An antibody Fv against a GIY-YIG nuclease family protein

The starting design was an antibody Fv that sat across strands and helices of its target, a GIY-YIG nuclease family protein from Alphaproteobacteria. Structures and outcomes alike were computed, not measured in an assay.

Target: MVRTFHVYILTSVNRNVMYVGVTNNLENRLAEHRSGKGSAFTRRYQVHTLVHAEEYQYIEDAIAREKEIKGWRRSKKDALIEVTNPSWADLFETMVVIDPSLRSG

Starting design: VH: EVQLVESGGGLVQPGGSLRLSCAASGFTFSKYAIHWVRQAPGKGLEWVASIHVYVSRISYADSVKGRFTISADTSKNTAYLQMNSLRAEDTAVYYCARASSPSSPDRLGYWGQGTLVTVSS VL: DIQMTQSPSSLSASVGDRVTITCRASQSIIIDLAWYQQKPGKAPKLLIYSFTNLQSGVPSRFSGSRSGTDFTLTISSLQPEDFATYYCQQESLFLAFALTFGQGTKVEIK

Numbering is sequential along each chain. Binder residues are marked VH or VL, and unmarked residues are the target's.

In CDR-L3, VL F94 lay among L26, L50, A53, L91 and M95, while VL L95 paired its backbone with that of E55. VL S92 and VH R57 also hydrogen-bonded to E55. CDR-H2 and CDR-H3 met the helix carrying L80, V83 and T84, and VL covered M95 and I98.

After VH R57Y + VL L95S, the predicted interface was far less stable. The CDR-H2 arginine had bonded to the E55 backbone and rested on Y56, and the leucine had lain against E54. The variant could not be placed reliably, and neither replacement could be blamed alone.

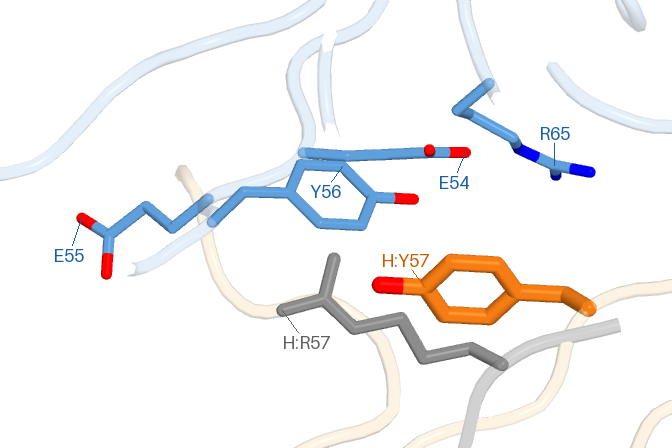
VH R57Y beside target E54, E55, Y56 and R65, with the old side chain gray, the new one orange and target residues blue. Here and below, any dashes link polar atoms that lie close in one sampled model; only those that persist from model to model count as bonds in the text.

The predicted binding call for VH K31R + VL F97E was a large loss. The CDR-H1 lysine had only grazed V83, whereas the CDR-L3 phenylalanine had touched T4, E55, Y56 and Q57. No dependable pose emerged, possibly because E55 repelled the new acid.

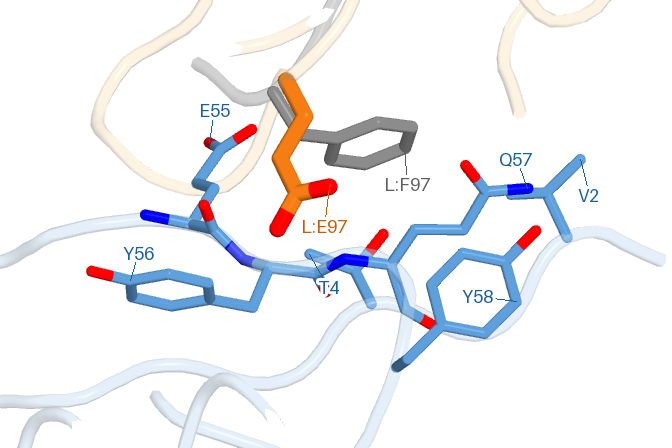
VL F97E laid onto the earlier pose, near target E55, Y56 and Q57.

Following VH S103K + VL I29A + VL L95K, the target was expected to be bound about as well as before. VH K103 exchanged T84 for E82 and P86, VL A29 reached I98, and VL K95 traded backbone pairing for a salt bridge with E55. The Fv shifted, and new CDR-H2 contacts perhaps offset those lost by VH R57. The starting design was retained.

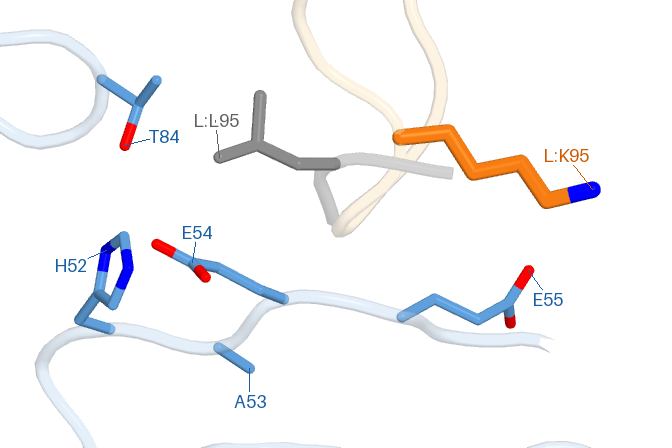
VL L95K near target E54 and E55.

With VL F94D, predicted binding weakened sharply. The ring had occupied the hydrophobic pocket around L26, L50 and L91, and with aspartate no trustworthy pose was found. Burying a short, charged side chain among leucines was probably too costly.

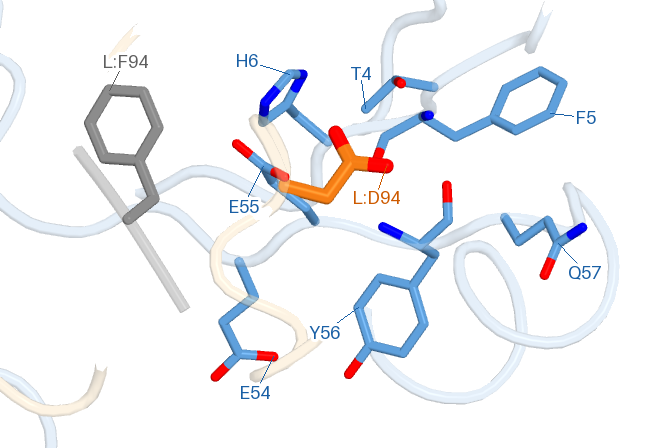
VL F94D laid onto the earlier pose, with target H6, E54 and E55.

The modelled interface after VL F94L + VL L95I was less stable. VL I95 preserved the backbone pairing, but VL L94 reached only A53 in the pocket, and VL S92 lost its bond to E55. Hydrophobicity without the ring's bulk was apparently insufficient.

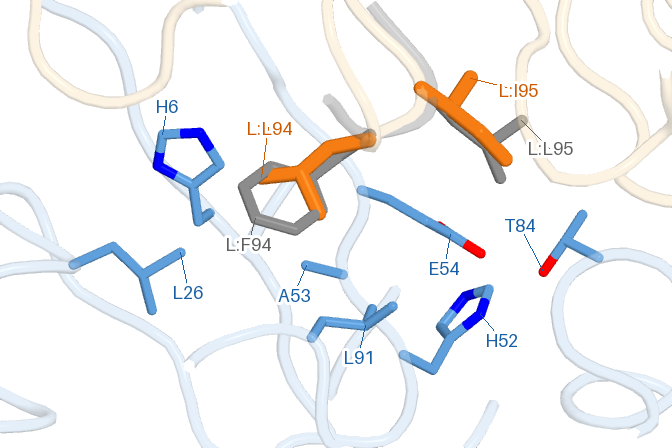
VL F94L + VL L95I among target L26, A53, E54 and L91.

The computed call for VL I31R was a gain in binding. The CDR-L1 isoleucine had scarcely reached I98, while arginine formed a salt bridge with E55. A long, positive side chain seemed to put a nearly idle position to work, and this became the best design so far.

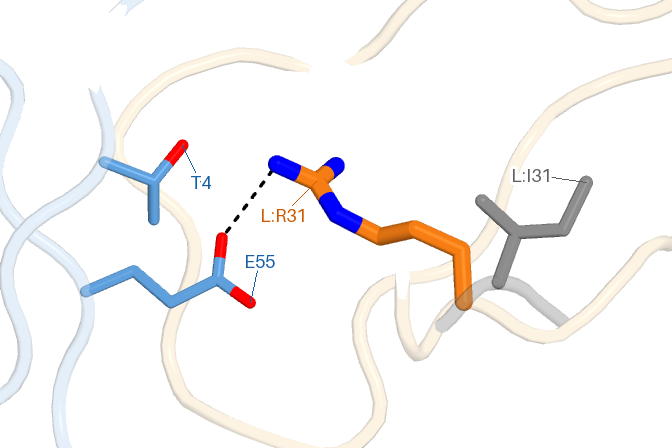
VL I31R with target T4 and E55.

Following VL L95I + VL F97S, the target was predicted to be bound better still. VL I95 kept the backbone bond to E55 and added one to A53. VL S97 gave up Q57 but stayed against E55 and Y56, so the ring there was dispensable. Isoleucine favors extended backbones and may have helped the strand pairing. Both replacements were carried forward.

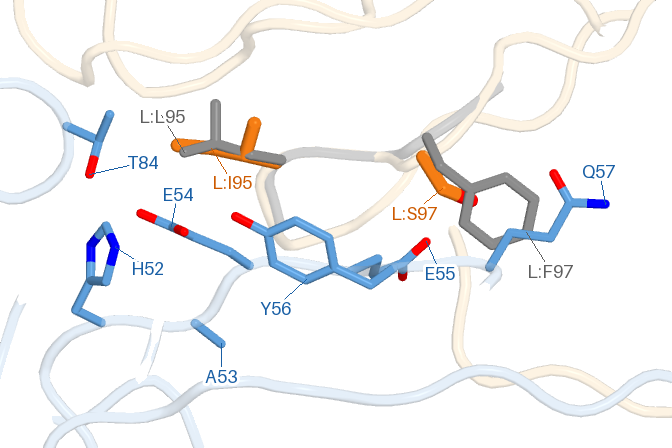
VL L95I + VL F97S along target A53, E54, E55 and Y56.

With VH V55I + VL L93Y + VL F94V, modelled binding weakened. VH I55 still met R65 and L80, and VL Y93 still met T94, M95 and I98. VL V94, however, retained only A53, making an underfilled pocket the likeliest cause.

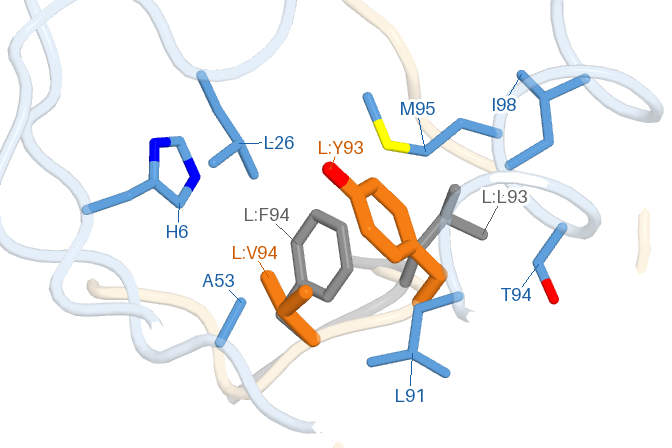
VL L93Y + VL F94V near target A53, L91, M95 and I98.

After VH S103T + VL A96P, the computed interface was much less stable. In CDR-H3, threonine met P86 where serine had brushed T84, while the CDR-L3 proline, like alanine, hardly touched E55. VL I30 lost E27, I98 and D99, but the local contacts did not explain so large a decline.

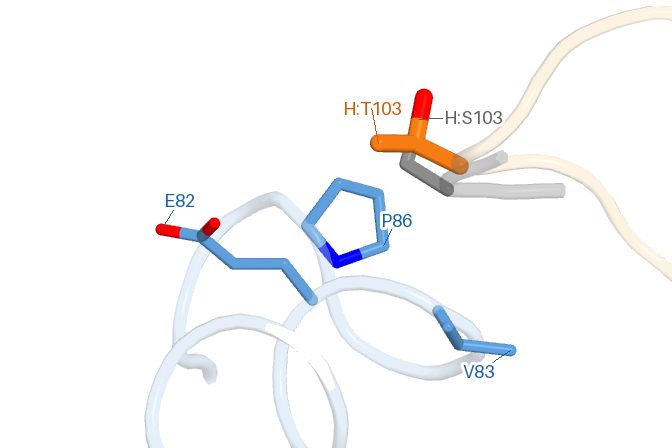
VH S103T near target E82, V83 and P86, with the old binder laid onto the new pose.

For VH Y54S + VL I30L + VL D32K, the binding prediction was a gain, and all were kept. VH S54 held V83 as tyrosine had. VL L30 retained E27, I98 and L102 but released M95 and D99, and VL I95 gained T84. VL K32, like the aspartate, only skimmed I98. Swapping an acid for a base may have suited this acidic surface, although no new salt bridge appeared.

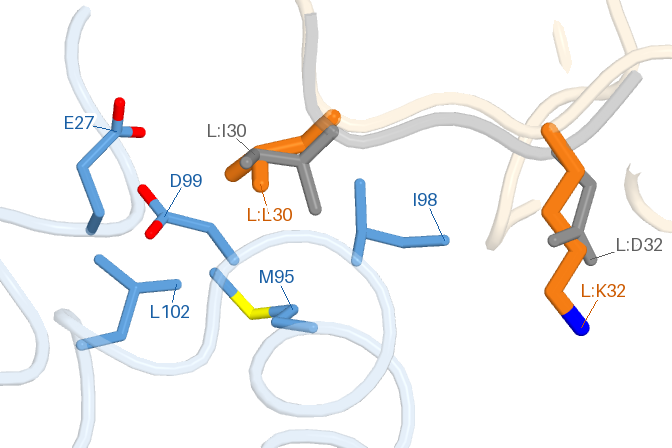
VL I30L + VL D32K near target E27, I98, D99 and L102.

Following VH R57G + VL R31K + VL L93I, the target was expected to be bound far worse than by the best design so far. Lysine preserved the E55 salt bridge, but glycine lost the arginine's hold on E55 and Y56, and VL I93 met T94 instead of M95 and I98. The pose moved, and either loss could have contributed.

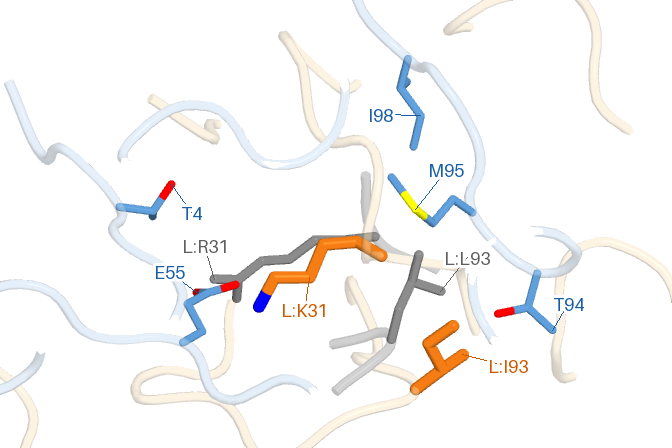
VL R31K + VL L93I with target E55, T94, M95 and I98.

With VL F94M + VL S97V, predicted binding fell steeply. Valine added Q57 and a backbone bond to E55, but methionine made only glancing contact with A53. The Fv shifted, and VL F51 and VL R66 let go of I98. A flexible chain seemed a poor substitute for the ring.

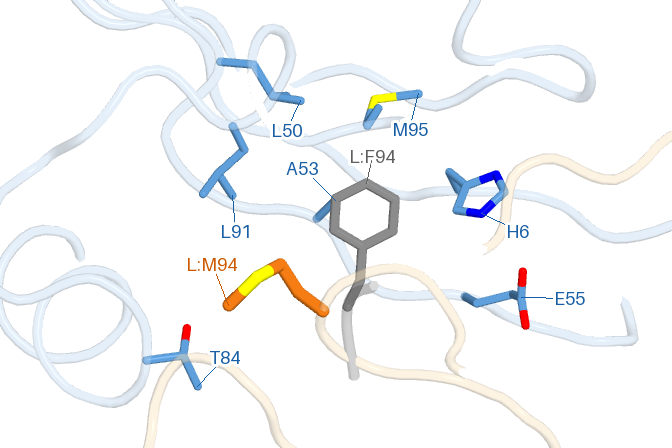
VL F94M with target L50, A53, L91 and M95.

The interface after VL L30F + VL K32R + VL I95R was predicted to be far less stable. The old residues had spanned E27, I98, L102 and the E55 strand, and the variant had no reliable placement. Crowding by larger side chains was possible, but no contacts were available to show it.

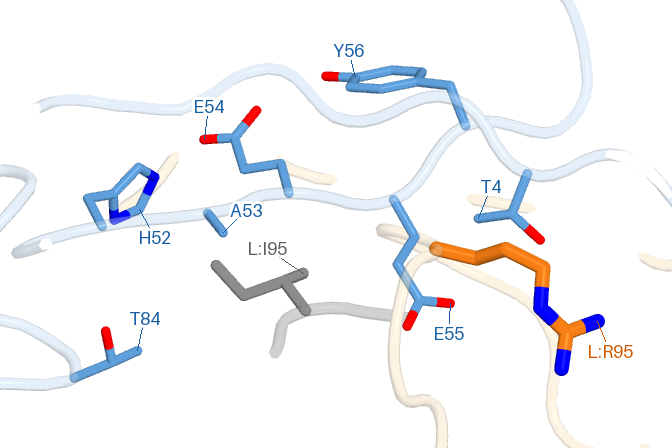
VL I95R laid onto the earlier pose, near target E54, E55 and T84.

The computed binding call for VL I29V was essentially no change. This CDR-L1 isoleucine had been at the fringe of I98 and valine made no lasting contact, so little seemed at stake. The replacement was not kept.

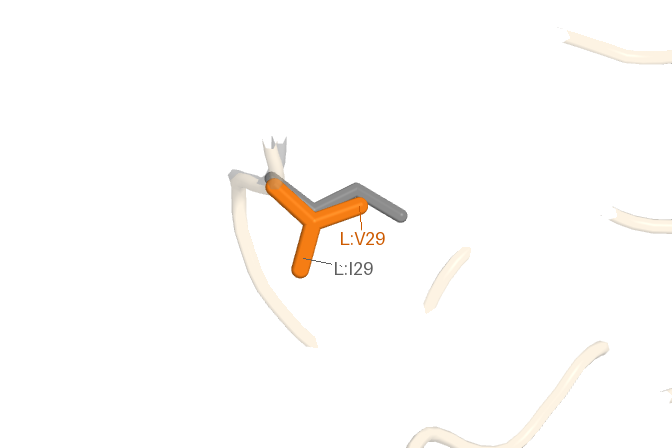
VL I29V, with no target residue close enough to draw.

Following VL L30I + VL L93D, the target was predicted to be bound much more weakly. VL I30 exchanged I98 and L102 for L26 and M95. Aspartate hydrogen-bonded to T94 instead of covering M95 and I98, and VL F94 lost L26 and L50. Since earlier designs had tolerated VL I30, the charge on a hydrophobic patch was the stronger suspect.

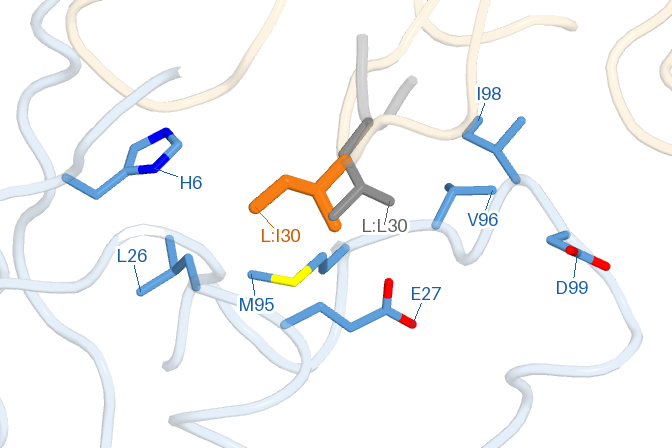
VL L30I near target L26, E27, M95 and I98.

With VH H52F + VL A96P, predicted binding improved, and both were kept. The CDR-H2 histidine had just reached V83, whereas phenylalanine lay against V83 and T84. VH S103 also settled against T84. Proline remained marginal at E55 and had appeared in a losing variant, so the nonpolar ring was the likelier contributor, though it was never tested alone.

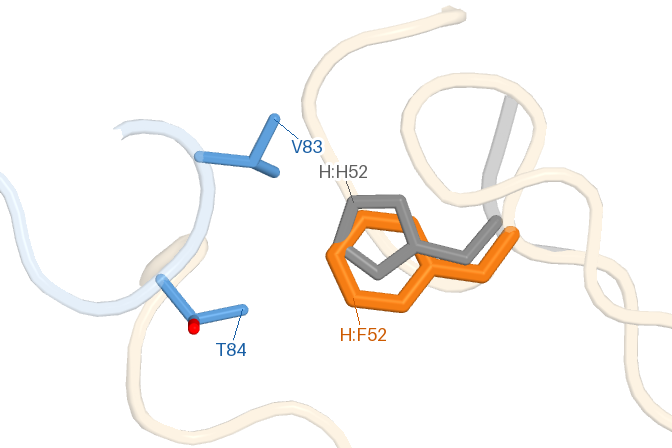
VH H52F with target V83 and T84.

This variant was the best overall, with a confidently modelled interface and far better predicted binding than the start. It carried VH H52F + VH Y54S + VL I30L + VL I31R + VL D32K + VL L95I + VL A96P + VL F97S.

Final design: VH: EVQLVESGGGLVQPGGSLRLSCAASGFTFSKYAIHWVRQAPGKGLEWVASIFVSVSRISYADSVKGRFTISADTSKNTAYLQMNSLRAEDTAVYYCARASSPSSPDRLGYWGQGTLVTVSS VL: DIQMTQSPSSLSASVGDRVTITCRASQSILRKLAWYQQKPGKAPKLLIYSFTNLQSGVPSRFSGSRSGTDFTLTISSLQPEDFATYYCQQESLFIPSALTFGQGTKVEIK

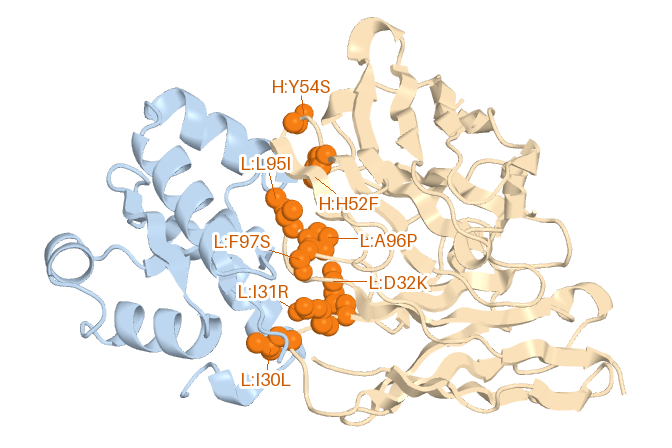
The final complex, with the target pale blue, the binder pale orange and side chains that differ from the start as orange spheres.

Above all, the predictions favored VL F94 in the target's hydrophobic pocket, since every variant with aspartate, leucine, valine or methionine there did worse. Around E55 they favored a salt bridge from VL R31, backbone pairing from VL I95, and hydrogen bonds from VL S92 and VH R57. On the helices they favored nonpolar cover, with VL L30 and VL L93 around I98 and VH F52 against V83 and T84. Small side chains sufficed at VH S54 and VL S97. Although mostly drawn from combined replacements, the predictions argued against acids in place of VL L93, VL F94 or VL S97, and against giving up VH R57.